Nanobody swaps against a bacterial PadR family regulator

The target is a bacterial PadR family transcriptional regulator: MSVKQYPSKHDFERGDSASGLSGRRRRGKLFDSAQFQLVLLRLIADHDRHGYELMRDIEERTGGNYVPSPGVVYPTLTLLVEMGLIAETDMSGSRKIFTITDAGRAKLAKHADQAQHLLSRIDSLRDKTSRADTTPVRRAMGNLREVLMSRLFRSDTTNKQILEAARIIDEAAGQIERLQLR

The starting nanobody, numbered sequentially rather than by an antibody scheme: QVQLVESGGGVVQPGRSLRLSCAASGSTSSIIIMGWYRQAPGKQRELVASIVIEGGYTNYADSVKGRFTISRDNSKNTMYLQMNSLKPEDTAVYYCYARVGPDGPRRPGDYTTYWGQGTQVTVSS

Predicted complex (target, then binder):
């Protein structure tokens, strides 16, 4: 979902109405629809697993640099079941496990080179500093939140100031998205 | 409750285009997937195209890839299916559908599916 999916949630825990729906919002997605489906399908082929395990596996592989949203993952899994590419196993009172079907294996075989390329791209996001401490980023985000709460979300704040703050945040997101991550 | 109303069906010659619309009303904020199924006489209902509301991820049946485009206008709660280069085998009743989750888009669960009444598309020379 591009950087906007994850950071937007953390940036505006308290009522962010901004969405990624401007048809351009982004070229910022890491995967298009077909690519994302293929990634999920490939990971399920390796091991039957729950939806949350898919998100955790991707987070672990990327060192936290990319984590797909539950609001994208779960509906996409539903579509893969609808297409007959994966199946659910009912768990009493619990989370569903997804397993690949013969049709799903056939689709993977047809796109095997692409699936491998996509996994390599995911692994490359971990980079050589996979043990990098994310504390500086977490701290900076906390500081931004505090500044917004204490300075900008006040009764005497003008619409002009709100729009300018939004522009600054959008610009920062764009610069982060364009970072050269080796 | 979600209500879906389709429009835009009709009779066209092969190679021509149609645009189907699906207007959603009711509790639309809980919709997580919208899309289209079709059913030709004597055949099972089949998925044509769908869109995941969060993220805008689209999916198409192999038989329509490159010819059909699904899109959505959030401001009007309306979904569209642009059908280009129509073939006789596209003849079917087209149904709009929406899936609604128990806690919105972020939780797995048994989704409730709502259907429109269908609109006929006939492609014949």
């Amino acid at each position: 979902m591009s950087v906007k999916q994850y950071p937007s949630k953390h940036d505006f825990e308290r009522g962010d109405s901004a969405s990624g729906l401007s048809g351009r919002r982004r070229r910022g997605k890491l995967f298009d629809s077909a690519q994302f489906q293929l990634v999920l399908l490939r990971l399920i082929a390796d091991h039957d697993r729950h939806g949350y395990e898919l998100m955790r596996d991707i987070e672990e592989r990327t060192g936290g640099n990319y984590v797909p949203s539950p609001g994208v993952v779960y509906p996409t899994l539903t579509l893969l079941v609808e297409m007959g590419l994966i199946a659910e196993t009912d768990m009493s009172g619990s989370r569903k496990i997804f397993t690949i079907t013969d049709a799903g294996r056939a689709k993977l075989a047809k796109h095997a080179d692409q699936a491998q390329h996509l996994l390599s791209r995911i692994d490359s996001l971990r980079d050589k500093t996979s043990r990098a401490d994310t504390t500086p980023v977490r701290r900076a985000m906390g500081n931004l939140r505090e500044v917004l709460m204490s300075r900008l979300f006040r009764s005497d704040t003008t619409n002009k100031q709100i729009l300018e703050a939004a522009r600054i945040i959008d610009e920062a997101a764009g610069q982060i998205e364009r970072l050269q991550l080796r | 409750q979600v209500q879906l109303v389709e429009s835009g069906g009709g009779v066209v010659q092969p190679g021509r285009s149609l645009r189907l619309s699906c207007a959603a009303s009711g509790s639309t904020s809980s919709i997580i997937i919208m899309g289209w199924y079709r059913q030709a006489p004597g055949k099972q209902r089949e998925l044509v195209a769908s869109i995941v509301i969060e993220g805008g991820y689209t999916n198409y049946a192999d038989s329509v890839k490159g010819r059909f485009t699904i899109s959505r206008d959030n401001s009007k709660n309306t979904m569209y299916l642009q059908m280009n280069s129509l073939k006789p085998e596209d003849t079917a009743v087209y149904y709009c559908y929406a899936r609604v989750g128990p806690d919105g888009p972020r939780r797995p669960g048994d989704y409730t599916t709502y259907w429109g009444q269908g609109t006929q598309v006939t492609v014949s020379s």

All structures and outcomes here are computed predictions, not measurements.

Round 1 changes the starting design, our first reference, with G55N in CDR2 and R99E and D110P in CDR3. The G55 backbone hydrogen-bonds to target K29, R99 rests on target T78 and forms a salt bridge with E82, and D110 pairs with target K96. Swapped into the reference, the set impairs predicted binding. The variant cannot be placed reliably, but removing the salt bridges and putting an acid near target E82 are plausible causes. The reference stays.

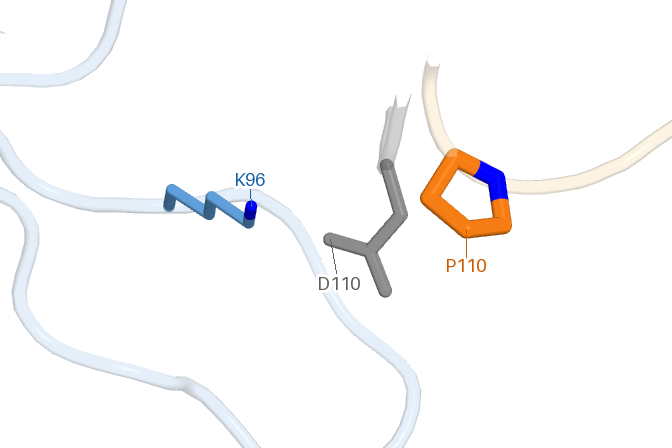
D110P near target K96, laid onto the earlier pose, with the old side chain gray, the new one orange and target residues blue. The close-ups each come from a single predicted structure, whose polar contacts are dashed; the text follows the consensus of the predictions, so the two can differ.

Round 2 tries P105Y, P108I and G109E in CDR3. P105 grazes target P70 and G71, P108 lies against target Y74, and G109 brushes target K96. Predicted binding under these swaps is severely impaired, so they are dropped. No dependable pose emerges. Prolines restrict a backbone and glycine permits unusual turns, so the loop may have lost its shape.

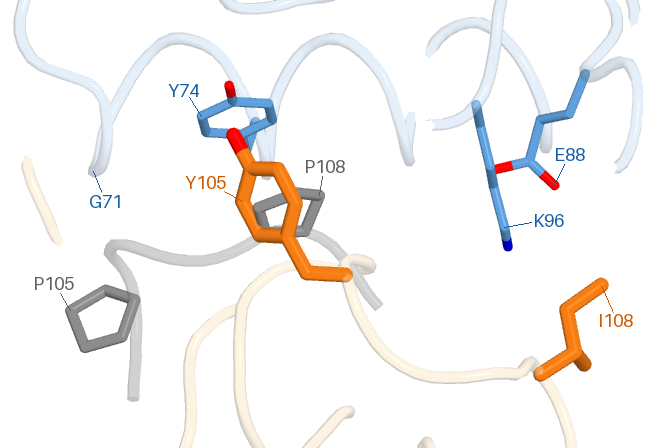
P108I and P105Y laid onto the earlier pose, with target G71, Y74, E88 and K96.

Round 3 is Y111G alone, removing a CDR3 ring that sits against target T78. Versus the reference, it is predicted to bind worse and is not kept. Its placement is uncertain, but glycine cannot cover that surface and probably loosens the loop too.

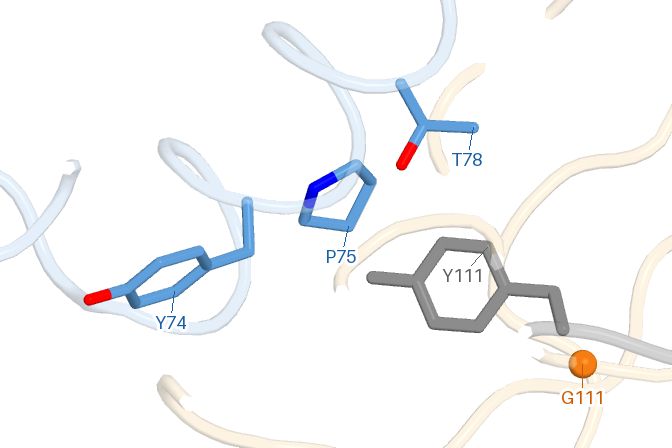
Y111G with target Y74, P75 and T78.

Round 4 combines G55M, G109Y and Y111R. The glycines meet target K29 and K96 respectively, and Y111 covers target T78. Predicted affinity goes down sharply, leaving the reference in place. There is no trustworthy pose to inspect. Large side chains may fit the glycine sites poorly, though the lost tyrosine could matter as well.

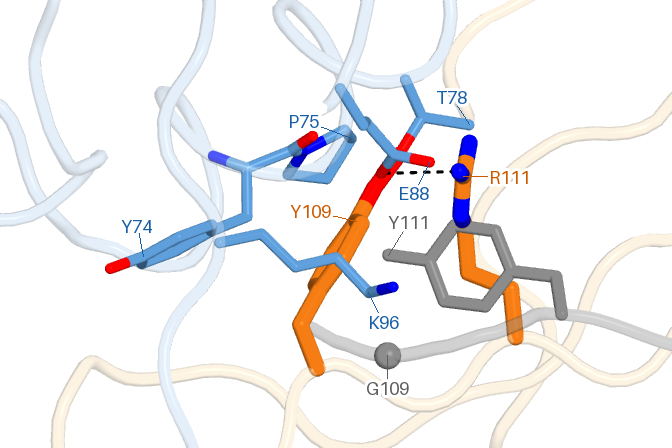
G109Y and Y111R with target Y74, P75, T78, E88 and K96.

Round 5 brings Y57G and N59H in CDR2, plus R99K. Y57 contacts target K29, S33, F36 and V72 and hydrogen-bonds to the F31 backbone. N59 touches target M83, and R99 meets target T78 and E82. For this set, predicted binding is much higher, and it becomes the reference.

The pose shifts. G57 only skims target K29 and S33, while H59 hydrogen-bonds to target Q37 and leans on L79. K99 keeps the arginine's contacts, and binder R106 reaches target P70. Removing the tyrosine may let CDR2 settle more comfortably, but no swap is tested alone. A residue with extensive contacts is evidently not always needed.

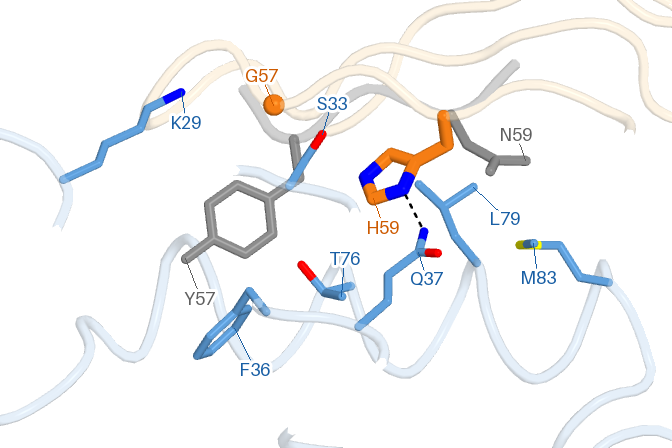
Y57G and N59H with target K29, S33, F36, Q37, T76, L79 and M83.

Round 6 tests S50F in CDR2 with Y97S and R107I in CDR3. S50 sits against target L79, Y97 hydrogen-bonds to target E82, and R107 lies along target E146. The predicted effect is strongly unfavorable, and the swaps are discarded. Without a credible pose, I can only suggest crowding at position 50 or the loss of polar partners for the target's acids.

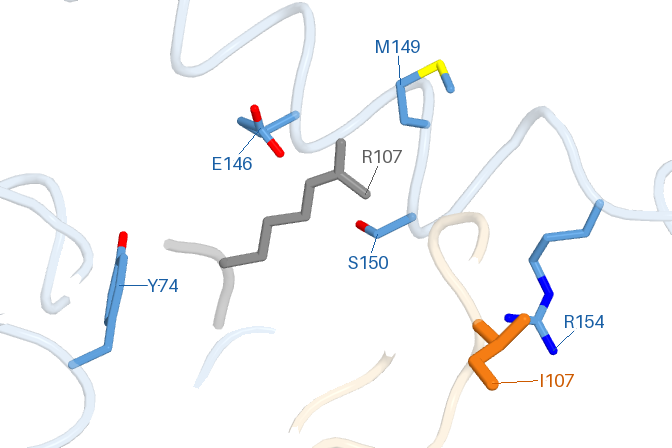
R107I laid onto the earlier pose, with target Y74, E146, M149, S150 and R154.

Round 7 makes I33L in CDR1, E54S in CDR2 and Y111V. I33 contacts target P75, T78 and L79. E54 hydrogen-bonds to target S69 and lies over G71 and V72, and Y111 covers target T78. Together, the swaps leave predicted binding about where it was, so the reference stands.

In a shifted pose, L33 keeps target T78 and L79, while S54 and V111 make only glancing contact. Binder T58 and H59 lose their hydrogen bonds to target S33 and Q37. Meanwhile binder I32, V52 and H59 pick up target T78, L79 and M83 respectively, which may offset the losses.

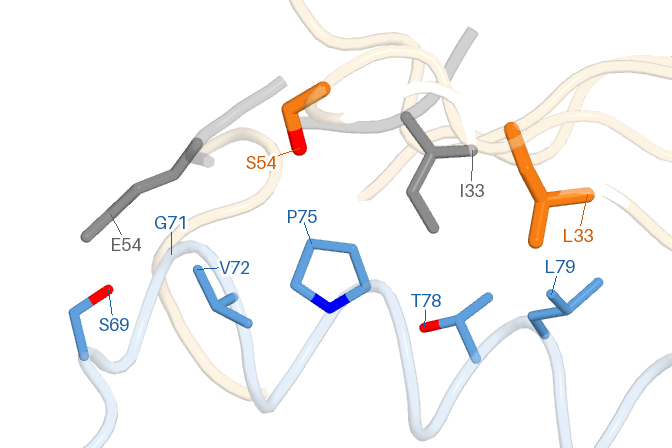
I33L and E54S with target S69, G71, V72, P75, T78 and L79.

Round 8 tries I33D, E54W and R106T. I33 occupies the target's P75, T78 and L79 patch, E54 bonds to target S69, and R106 touches target P70. Modelled binding is badly impaired, and nothing carries forward. The pose is unresolved. Charge on a largely nonpolar patch and bulk at position 54 are likely problems, given that leucine and serine are tolerated at these sites in round 7.

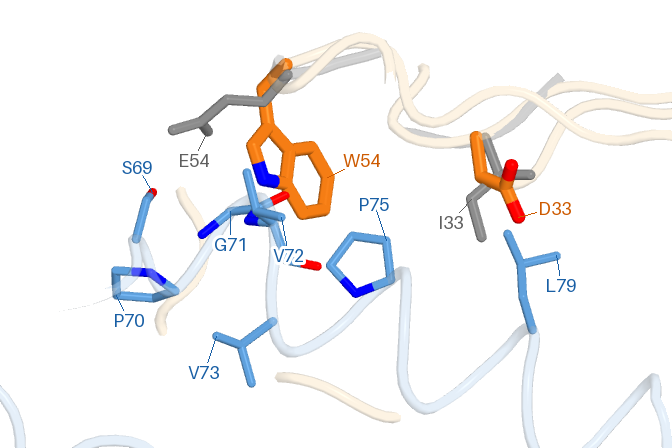
E54W and I33D laid onto the earlier pose, with target S69, P70, G71, V72, V73, P75 and L79.

Round 9 restores two starting residues, H59N and K99R, and adds P108Q. H59 contacts target Q37 and L79, K99 meets target T78 and E82, and P108 rests on target Y74. The variant is predicted to bind far worse than the reference and is set aside.

It docks differently. N59 hydrogen-bonds to the target's V81 backbone, R99 still pairs with target E82, and Q108 moves to target F31, F36 and V72. Losing the proline may reshape CDR3, though the reversions could also contribute.

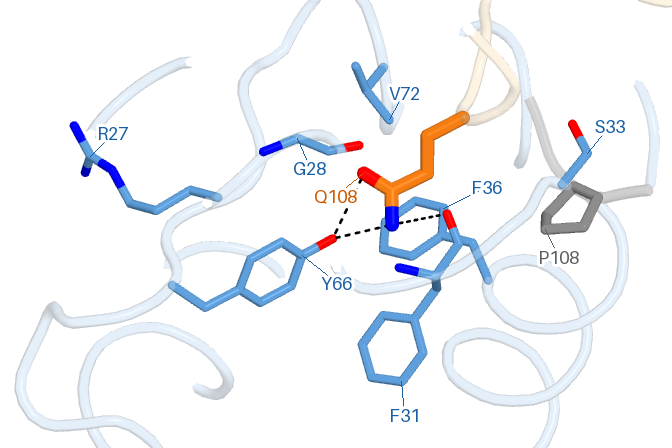
P108Q with target R27, G28, F31, S33, F36, Y66 and V72, the old binder laid onto the new pose.

Round 10 combines I32K in CDR1 with G101K and R106G in CDR3. I32 touches target P75, G101 has no lasting contact, and R106 touches target P70. Predicted affinity goes up, making this the reference.

The pose moves, and K32 only grazes target P75. K101 forms a salt bridge with target E146, the G106 backbone hydrogen-bonds to target S150, and binder R107 pairs with target D90. Binder H59 trades target Q37 and L79 for M83, and framework K65 ends up near the like-charged target K107. Better charge pairing and a closer CDR3 backbone plausibly outweigh the costs, though credit belongs to the set.

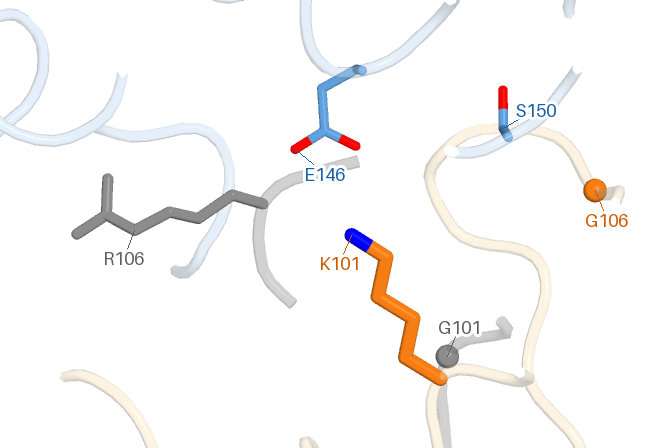
R106G and G101K with target E146 and S150, the old binder laid onto the new pose.

Round 11 tests V52N in CDR2, H59V and G109F. V52 lies on target P75, H59 on target M83, and the G109 backbone hydrogen-bonds to target K96. Here predicted binding is much lower, so the reference holds.

N52 still touches target P75, V59 meets target L79 and M83, and F109 spreads across target Y74, L77, T78, E88, K96 and F98. That added contact does not explain the drop. Possible costs are a polar amide against proline, the missing backbone bond at 109, and binder Y111 leaving target P75.

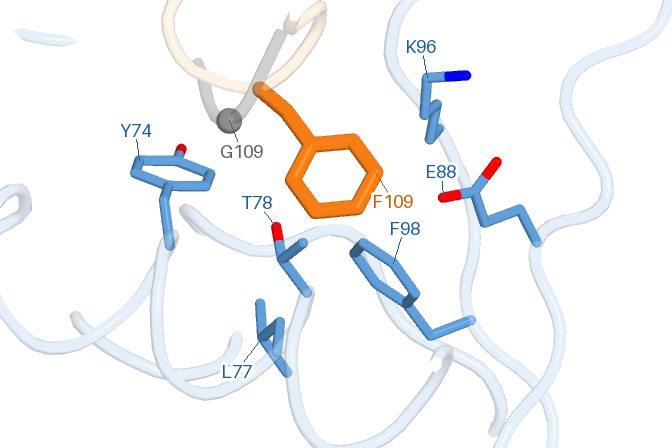
G109F with target Y74, L77, T78, E88, K96 and F98.

Round 12 makes V52T, P102E and G106R. V52 contacts target P75, CDR3's P102 has no consistent partner, and G106 bonds to target S150. The prediction is strongly unfavorable, and the set is dropped.

T52 touches target P75 and L79, but neither E102 nor R106 holds a contact. The pose shifts, binder I33 and S50 leave target L79, and binder G55 loses target K29. Like round 11, this may reflect a preference for a nonpolar residue at 52, although the CDR3 changes could be responsible.

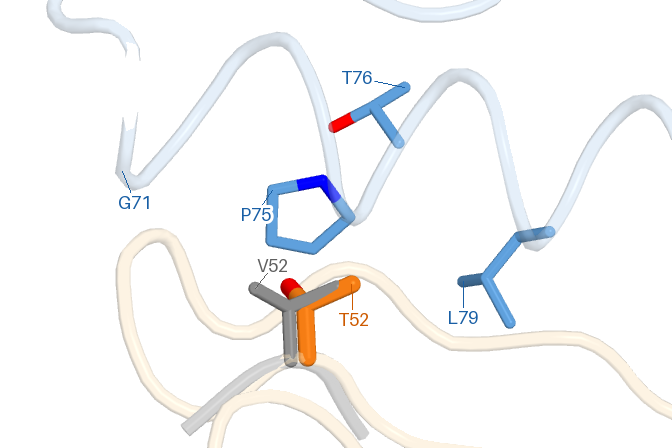
V52T with target G71, P75, T76 and L79.

Round 13 is H59F alone, replacing a histidine that touches target M83. Swapped into the reference, it boosts predicted binding and is kept.

With a shift in pose, F59 nestles against target Q37, T76, L79 and M83. The binder's T58 backbone gains a hydrogen bond to target Q37, while binder Y111 loses target P75. The larger, nonpolar ring probably fills this leucine- and methionine-lined site better than histidine does.

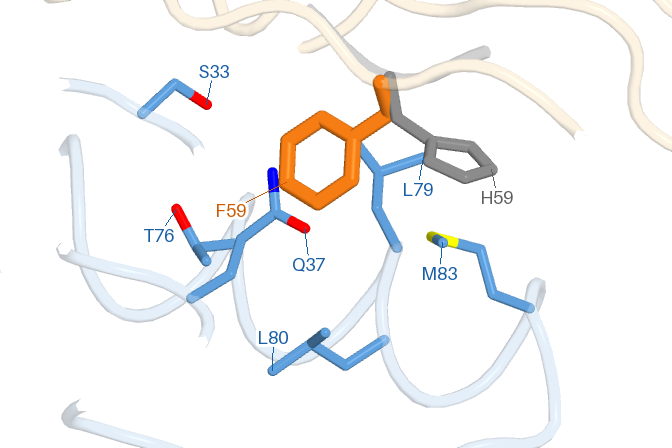
H59F with target S33, Q37, T76, L79, L80 and M83.

Round 14 is the single swap S50N, where serine sits against target L79. Predicted binding is heavily impaired, so serine stays.

N50 keeps target L79 and adds a hydrogen bond to E82. However, the pose shifts, framework Y37 loses its own bond to target E82, and binder F59 leaves target Q37 and T76. Space here seems tight, consistent with the S50F set in round 6, and the new bond apparently costs more than it brings.

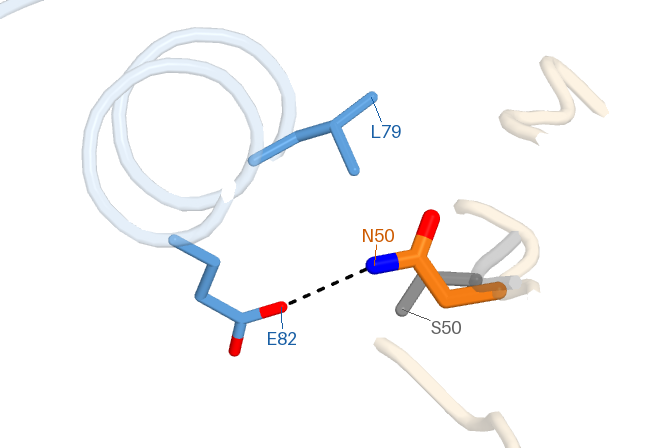
S50N with target L79 and E82.

Round 15 tries F59N, K99R and G106P. F59 fills the site around target L79 and M83, K99 meets target T78 and E82, and G106 now just brushes target M149. Versus the reference, the variant is predicted to bind far worse and is not kept. No reliable pose is found. Losing the aromatic ring is a likely contributor, and proline may distort CDR3.

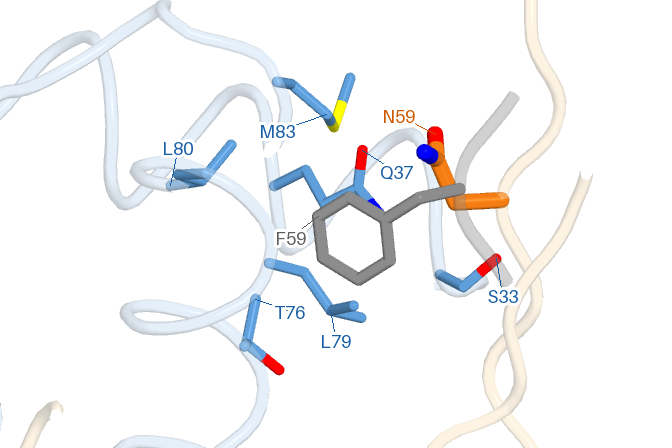
F59N with target S33, Q37, T76, L79, L80 and M83.

The best design overall comes from round 13 and carries I32K, Y57G, N59F, R99K, G101K and R106G. It has a confidently modelled interface and is predicted to bind far better than the start.

Its sequence: QVQLVESGGGVVQPGRSLRLSCAASGSTSSIKIMGWYRQAPGKQRELVASIVIEGGGTFYADSVKGRFTISRDNSKNTMYLQMNSLKPEDTAVYYCYAKVKPDGPGRPGDYTTYWGQGTQVTVSS

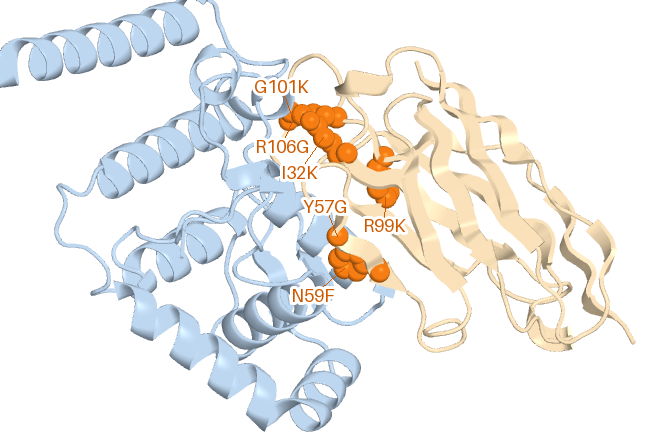
The final complex, with the target pale blue, the binder pale orange and side chains that differ from the start as orange spheres.

For this target, the predictions favor nonpolar cover over its P75, T78, L79 and M83 surface. On the binder, that means aliphatic residues at 33 and 52, phenylalanine at 59, a small serine at 50 and a side chain on T78 from 111. The evidence is cleanest at 50, 59 and 111, where swaps are tested singly.

Around that surface, the favored design meets target E82 with binder Y37, Y97 and K99, target D90 with binder R107, and target K96 with binder D110. Binder E54 bonds to target S69, though it appears replaceable, and the backbones of binder G55 and T58 hold target K29, S33 and Q37. Glycines at binder 57, 106 and 109 and prolines at 105 and 108 are also favored, on evidence from grouped swaps.

The predictions argue against enlarging position 50 or stripping 111 to glycine and, less firmly, against acids at 33 or 99, polar residues at 52 and bulk at 54, 55 or 109. Added contacts seem to help only when they leave the rest of the interface well seated.